Edits to a helical minibinder against an IS3/IS911 family transposase

A phenylalanine stood out near the C-terminal end of the target, an IS3/IS911 family transposase, its ring projecting from a run of alanines. From there the site ran back along a long helix, following a stripe of aliphatic side chains bordered by charges. All structures and binding changes described here were computed predictions, not measurements.

The target sequence: MKRPESAYMTTETKQKYTAEYKDNAVKRANESSNVAETARELGIKPNTLYNWVYQFSQRTNPDKPERTDEHLYDELKQLRKEVARLKEERDILKKAAAYFARETR

The starting minibinder, of 88 residues: MSEEIRREIRRLREEIAEEIEEMIELDRKISILLSELARAIREVPENGEILRELLRELEFLKRALGEFGEELGRALEELIREVEEALR

Computed backbone of the complex, before any changes:
């Protein structure tokens, strides 16, 4: 397994919760289905992580009990659009990197 | 059915995270290349044809980026200025 060199830019030393850190923490909690254990592993209070998981759920749909499939379908549709947009931008960046790498030989 | 949709949503979220990480790395890589190129143009004159071609590519990239990469956008503006100065 490779260690990410970009992890050098994380804010572990500043004790701030970046959007990226919060997103990763929520992802881990959802995968494990155990918020308290995940919070202990990350060194944060369980209430903090629980609030992040709840906030993330509210942004996409505040409640899934009534029309869960419709909510999930709407989220699926939006995520597909975002993936396509990011891939298009990534392809532009890849072409730029190749071009400028040639120019700086 | 619902589980299939939830699984696809998780997959797409993972894919988005991977794309964003790759784009951040590309942003950093390109910013470094632009800085190196700006320095090279200041130190060694290039012919006008090469500089004009480079300027066209820089303007295209500037328009294509939209709002992504504010740091990259600044490096791009600086290089454009260096190329324009070299063309005078």
């Amino acid at each position: 397994m490779k260690r990410p060199e970009s992890a050098y830019m994380t804010t572990e030393t500043k004790q701030k919760y970046t959007a990226e850190y919060k997103d990763n923490a929520v992802k881990r909690a959802n995968e494990s289905s155990n918020v308290a254990e995940t919070a202990r592993e990350l060194g944060i209070k369980p209430n903090t992580l629980y609030n992040w998981v709840y906030q993330f759920s509210q942004r996409t749909n505040p409640d899934k009990p009534e029309r869960t499939d419709e909510h999930l379908y709407d989220e699926l549709k939006q995520l597909r659009k975002e993936v396509a947009r990011l891939k298009e931008e990534r392809d532009i960046l890849k072409k730029a990197a190749a071009y400028f790498a040639r120019e700086t030989r | 059915m619902s589980e299939e949709i939830r699984r696809e949503i998780r997959r797409l979220r993972e894919e988005i995270a991977e794309e964003i990480e790759e784009m951040i790395e590309l942003d950093r890589k390109i910013s470094i290349l632009l800085s190196e190129l700006a320095r090279a143009i200041r130190e060694v004159p290039e012919n006008g044809e090469i500089l004009r071609e480079l300027l066209r590519e820089l303007e295209f990239l500037k328009r294509a980026l939209g709002e992504f990469g504010e740091e990259l956008g600044r490096a791009l503006e600086e290089l454009i200025r260096e190329v324009e100065e070299a063309l005078r």

At the start, the binder's first helix lay along the target from Asp69 to Thr104, while its second helix covered target Ile92, Leu93, Ala96, Tyr99 and Phe100. Each design was made from the best one so far, the incumbent, and compared with it. All edits were to the binder.

1. Glu15→Tyr/Leu26→Asp gave a predicted interface worse than that of the starting design. Glu15 had rested on target Val83 and formed a salt bridge with Lys87, while Leu26 had lain against target Leu93 and Lys94. The edited binder could not be placed reliably. Losing the ion pair or putting a carboxylate beside a leucine could each have been costly, but the two effects were not separated.

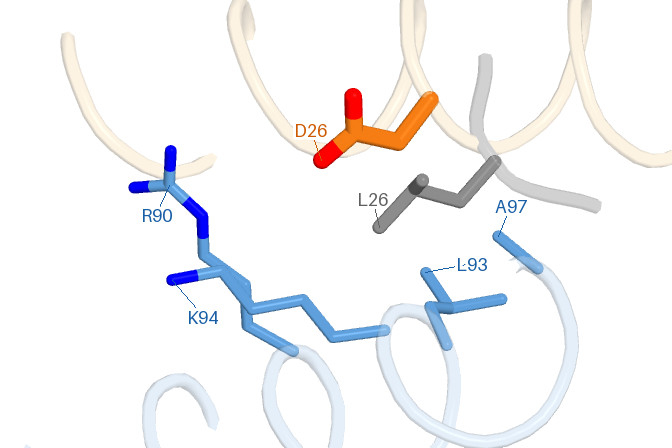
Leu26→Asp, with the old side chain in gray, the new one in orange, and target Arg90, Leu93, Lys94 and Ala97 in blue. Each close-up shows one of several predicted models, with close polar atoms joined by dashes; the text follows the consensus of the predictions, so the two can differ.

2. Glu19→Phe was predicted to harm binding. The glutamate, midway along the first helix, had touched target Leu86, Lys87 and Arg90 and paired with the arginine's charge. No dependable pose emerged with phenylalanine, so it was only an inference that a rigid ring fitted poorly among these side chains.

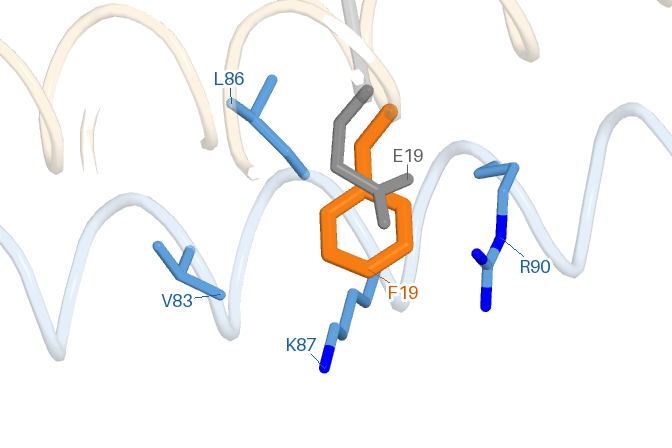
Glu19→Phe, overlaid on the earlier pose, beside target Val83, Leu86, Lys87 and Arg90.

3. Relative to the incumbent, Glu19→Arg lowered the expected affinity. It put a positive charge where glutamate had faced target Lys87 and Arg90. Repulsion was a plausible cause, as was the extra bulk, although the complex was too uncertain to show where the arginine went.

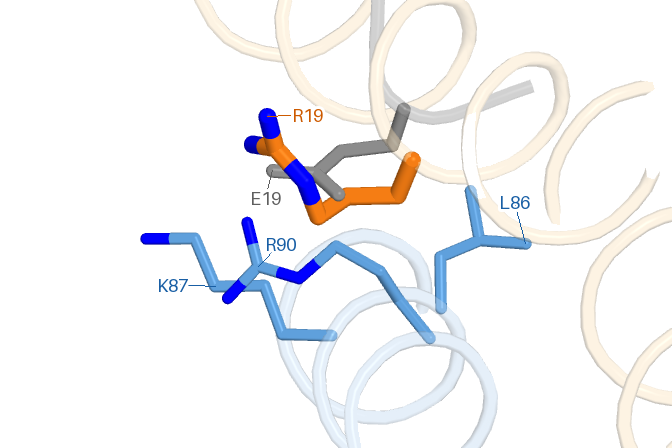
Glu19→Arg, overlaid on the earlier pose, near target Leu86, Lys87 and Arg90.

4. Ile5→Gln/Leu37→Thr made modelled binding weaker. These residues sat at opposite ends of the first helix, Ile5 against target Leu72 and Leu37 against target Phe100, Glu103 and Thr104. The new contacts could not be established. Both edits reduced hydrophobic character, and either might have loosened its end of the helix.

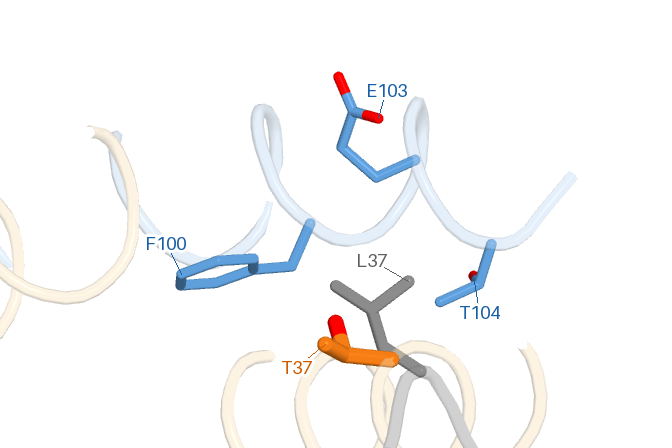
Leu37→Thr, set on the earlier pose, with target Phe100, Glu103 and Thr104.

5. With Arg11→Glu/Leu12→Glu, the computed interface fell below the incumbent's. Arg11 had made no consistent contact with the target, whereas Leu12 had met target Leu79. The design found no well-defined position. A charge in the hydrophobic stripe seemed the likelier problem, though reversing the charge at position 11 could also have unsettled an already acidic helix.

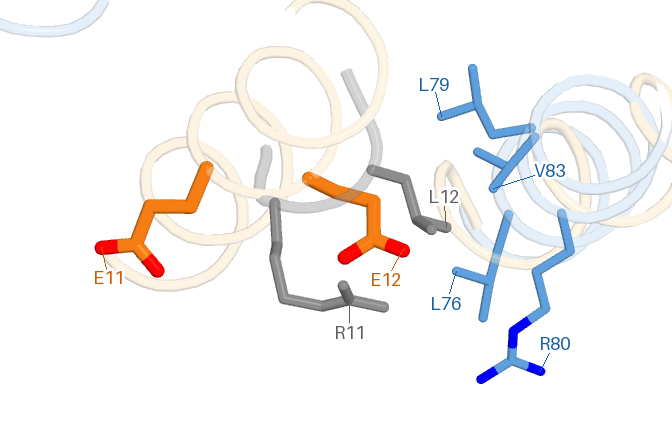
Arg11→Glu/Leu12→Glu, set on the earlier pose, with target Leu76, Leu79, Arg80 and Val83.

6. Leu26→Phe was detrimental to predicted binding, and the starting design remained the incumbent. Leucine had fitted against target Leu93 and Lys94, but phenylalanine yielded no trustworthy arrangement. Since the side chain stayed hydrophobic, the result suggested that size and shape mattered here as well.

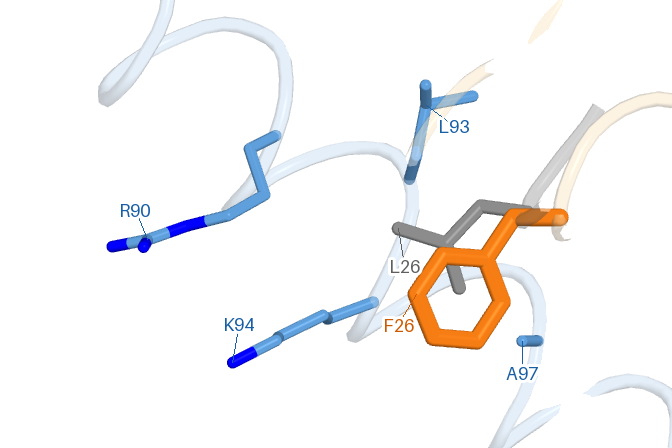
Leu26→Phe, overlaid on the earlier pose, among target Arg90, Leu93, Lys94 and Ala97.

7. Ile50→Tyr raised predicted affinity far above the incumbent's and was carried forward. The isoleucine, in the second helix, had had no lasting contact with the target. Tyrosine reached target Glu103, lying against it and making a hydrogen bond, and farther along the interface binder Glu22 gained a salt bridge to target Arg90. A longer side chain with a polar tip probably helped secure this end of the site.

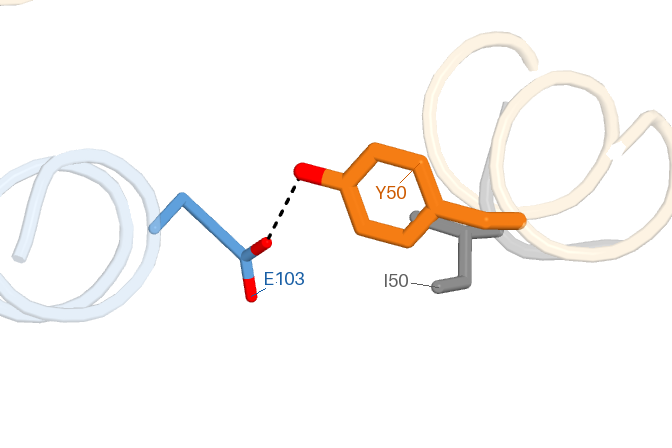
Ile50→Tyr beside target Glu103, with the earlier binder overlaid on this design's pose.

8. Arg10→Thr/Leu12→Gln made computed binding much weaker. In the incumbent, Leu12 touched target Leu79 and Val83, while Arg10 had no regular partner on the target. Neither new residue could be located with confidence. This was again a polar replacement of Leu12, which hinted at a need for a nonpolar side chain, but again a second edit clouded the attribution.

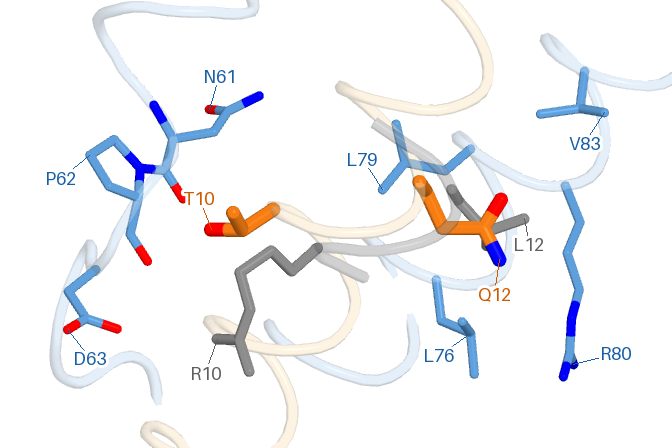
Arg10→Thr/Leu12→Gln, set on the earlier pose, with target residues including Leu76, Leu79, Arg80 and Val83.

9. The interface predicted for Glu19→Gln/Glu22→Lys was far poorer than the incumbent's. Both glutamates had formed salt bridges with target Arg90, and Glu22 had another with Lys94. No convincing complex was obtained. Removing both acids and adding a lysine opposite this basic patch probably turned attraction into repulsion, though neither edit could be blamed alone.

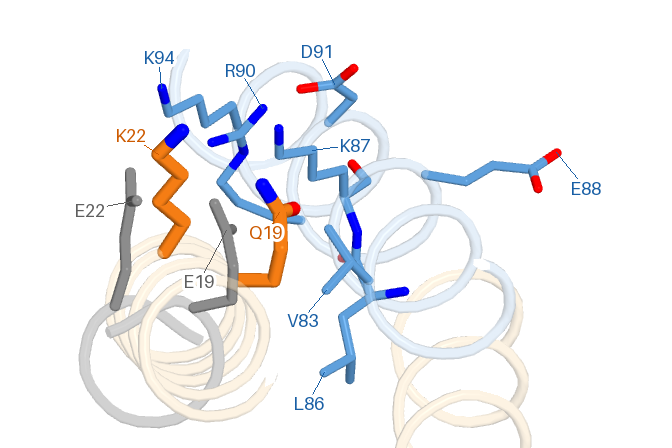
Glu19→Gln/Glu22→Lys, overlaid on the earlier pose, with target residues including Lys87, Arg90 and Lys94.

10. Arg6→Ala/Ile16→Leu was very harmful to modelled binding. Alanine gave up the contact that Arg6 had made with target Leu72. Leu16 kept the isoleucine's neighbours, target Glu82, Val83 and Leu86, but the binder as a whole shifted. Either the lost contact or the altered branching at position 16 might have disturbed the fit.

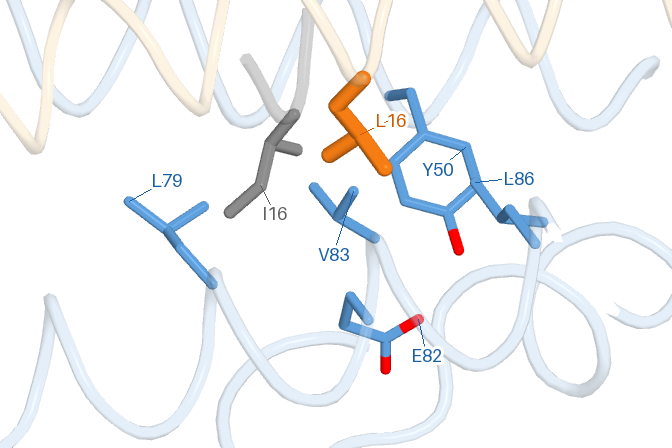
Ile16→Leu with target Tyr50, Leu79, Glu82, Val83 and Leu86.

11. Against the incumbent, Asp27→Leu/Phe68→Glu sharply lowered the expected affinity. Neither original residue had engaged the target consistently, and the new binder's placement was uncertain, so the contacts did not explain the result. One possibility was that exchanging a ring for a charge in the second helix disrupted the binder's own packing.

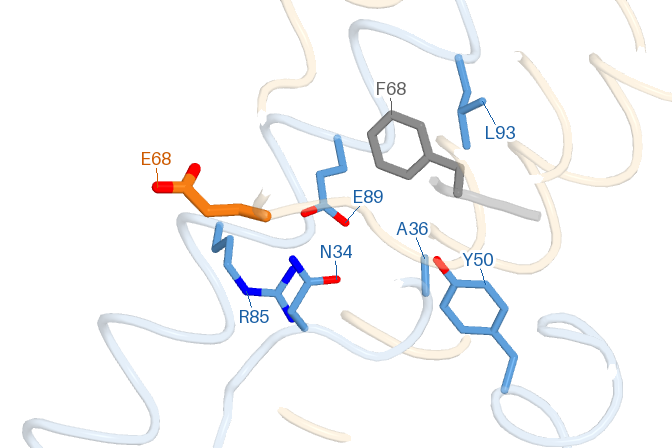
Phe68→Glu, set on the earlier pose, with target residues including Tyr50, Arg85, Glu89 and Leu93.

12. Leu61→Ile made predicted binding far weaker. Both isomers reached target Ala96 and Phe100 from the second helix. Elsewhere, binder Ile20 lost target Leu86 and binder Leu65 lost target Ile92, while binder Ile30 gained target Phe100. Branching next to the backbone may have changed how the helices sat, although these modest rearrangements hardly accounted for so large a drop.

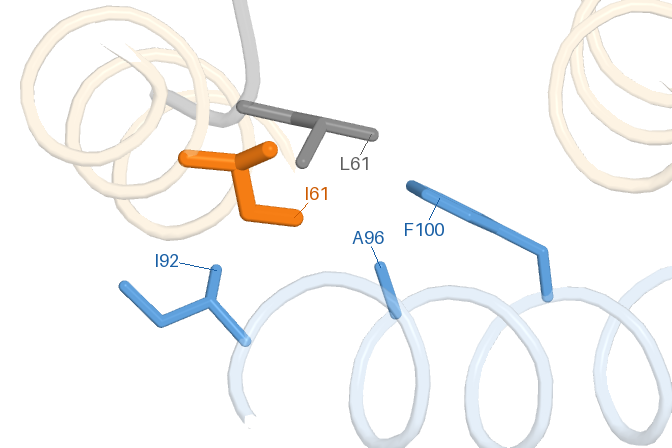
Leu61→Ile with target Ile92, Ala96 and Phe100.

13. Arg13→Leu left the computed interface much worse than the incumbent's. The arginine had done two jobs, forming a salt bridge with target Glu75 and lying against Leu79. The leucine design had no reliable pose. Leucine could in principle have supplied the nonpolar contact, so the missing charge or reach seemed the likelier cause.

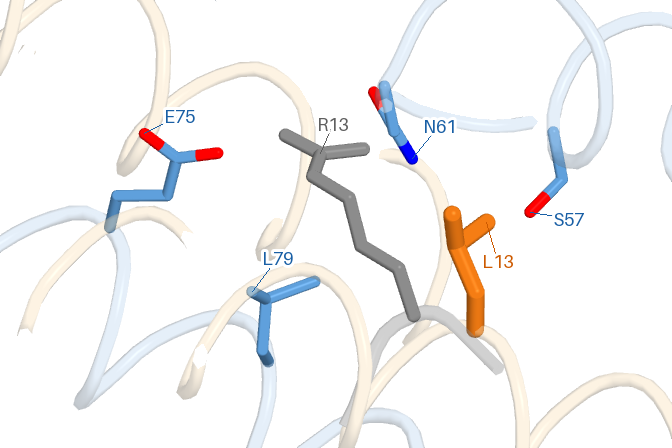
Arg13→Leu, overlaid on the earlier pose, near target Ser57, Asn61, Glu75 and Leu79.

14. Glu15→Asn/Glu71→Lys was predicted to damage binding severely. Glu15 had touched target Val83 and paired with Lys87, whereas Glu71, in the third helix, had no persistent target contact. The resulting complex was poorly defined. Asparagine, shorter and neutral, could not have kept the salt bridge, but the charge reversal at position 71 may also have contributed.

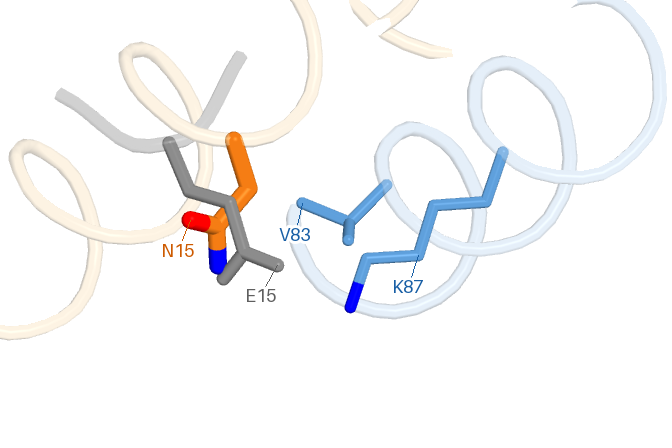
Glu15→Asn, set on the earlier pose, beside target Val83 and Lys87.

15. Leu61→Tyr raised modelled affinity over the incumbent's and was kept alongside binder Tyr50. The ring retained leucine's contacts with target Ala96 and Phe100 and added Ile92 and Lys95, and the binder's position shifted. The small target alanine probably left room for a broad side chain that, unlike isoleucine, did not branch next to the backbone.

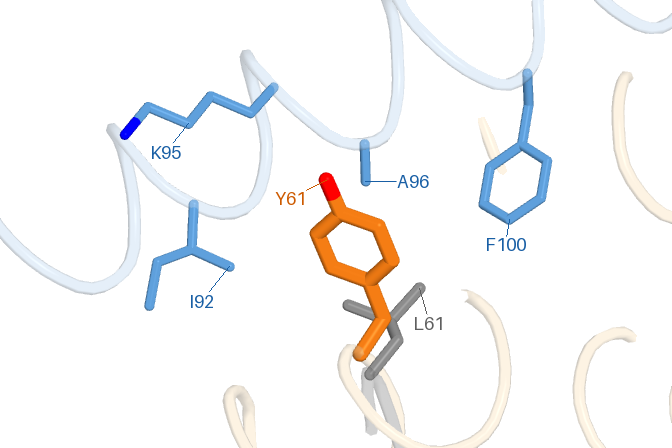
Leu61→Tyr with target Ile92, Lys95, Ala96 and Phe100, the earlier binder overlaid on this design's pose.

16. Ile5→Met made the expected binding much weaker. In the incumbent, Ile5 sat against target Leu72 and Tyr73, and with methionine the binder could not be positioned with any certainty. Hydrophobicity alone was apparently not enough, and the compact isoleucine may have filled this spot better than a long, flexible chain.

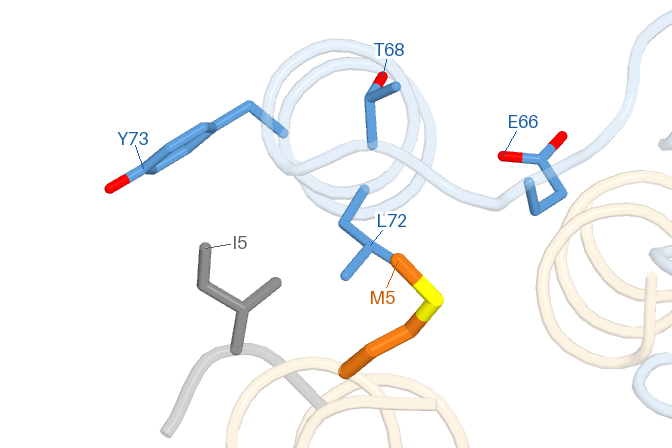
Ile5→Met, overlaid on the earlier pose, near target Glu66, Thr68, Leu72 and Tyr73.

17. Glu19→Leu/Ala40→Gln gave a better predicted interface than the incumbent's, and both edits were carried forward. Glu19 had touched target Lys87 and formed a salt bridge with Arg90; leucine lay against both and against Leu86. Gln40 reached target Thr104 and hydrogen-bonded to the backbone of Arg105, where alanine had made no stable contact. Binder Glu22 lost its salt bridge to target Lys94. The charge at position 19 was thus dispensable in this setting, perhaps because leucine suited the aliphatic stems of the basic residues, but the gain could not be assigned to either edit.

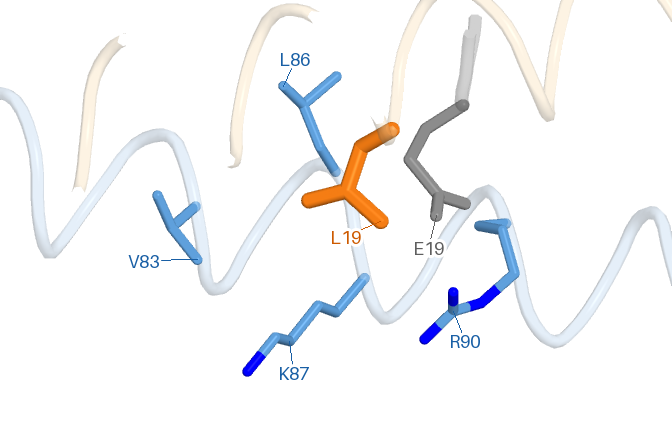
Glu19→Leu among target Val83, Leu86, Lys87 and Arg90.

18. Phe68→Tyr was of little consequence for computed binding and was not kept. By now the phenylalanine touched target Asn47 and Leu93. Tyrosine retained only Leu93, and binder Ile20 lost its contact with target Leu86. Either ring seemed to serve, with no evident benefit from the hydroxyl.

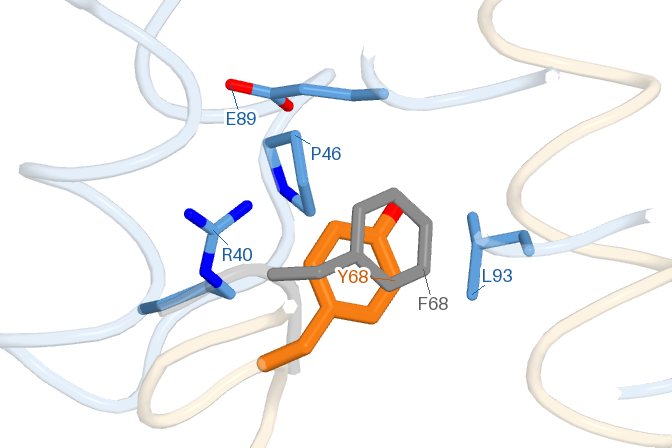
Phe68→Tyr with target Arg40, Pro46, Glu89 and Leu93, the earlier binder overlaid on this design's pose.

19. Met23→Asn held predicted affinity at about the incumbent's level and was not adopted. Methionine had lain among target Leu86, Glu89, Arg90 and Leu93. Asparagine hydrogen-bonded to the Leu86 backbone and kept the other neighbours. Binder Ile16 and Leu19 picked up target Leu79 and Val83 respectively, and binder Glu22 regained its salt bridge to target Lys94. These additions may have offset the smaller hydrophobic surface.

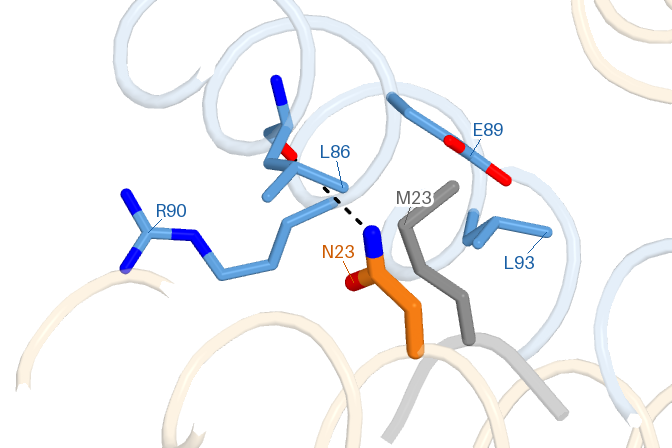
Met23→Asn among target Leu86, Glu89, Arg90 and Leu93.

The best design overall was design 17, which carried Glu19→Leu/Ala40→Gln/Ile50→Tyr/Leu61→Tyr. It was predicted to bind far better than the starting design, with a confidently modelled interface.

Its sequence: MSEEIRREIRRLREEIAELIEEMIELDRKISILLSELARQIREVPENGEYLRELLRELEFYKRALGEFGEELGRALEELIREVEEALR

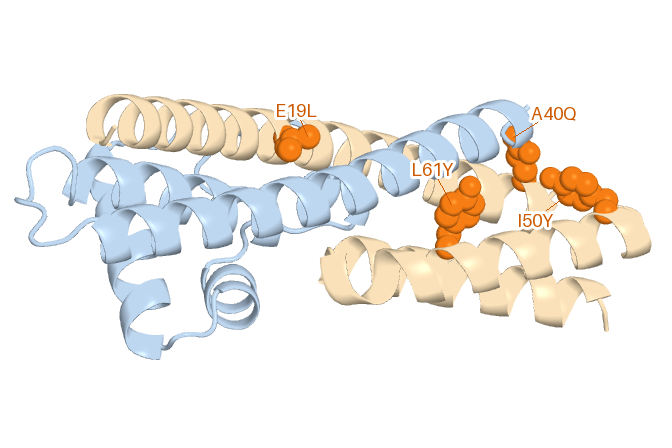
The final complex, with the target in pale blue, the binder in pale orange, and the side chains that differ from the start as orange spheres.

Taken together, the predictions favored a long aliphatic face on the binder's first helix. Ile5, Ile9, Leu12 and Ile16 followed the target from Leu72 to Leu86, and Leu26, Ile30, Leu33, Leu34 and Leu37 continued from target Leu93 to Thr104, though several of these were never edited. Complementary charges lined that face, with binder Arg13 opposite target Glu75, Glu15 opposite Lys87, and Glu22 opposite Arg90. Leucine at binder position 19 was favored in company with a glutamine at 40 that reached the target's C-terminus.

Around target Phe100, the predictions favored tyrosines on the second helix, one at position 50 to hydrogen-bond with target Glu103 and one at 61 to cover target Ile92, Ala96 and Phe100. They tolerated asparagine at binder position 23 and tyrosine at 68. They disfavored phenylalanine at 19 or 26, arginine at 19, leucine at 13, and even the conservative-looking methionine at 5 and isoleucine at 61. On the weaker evidence of paired edits, they also argued against polar residues at 5, 12, 26 and 37, removal of the acid at 15, and a lysine at 22 facing the target's basic patch.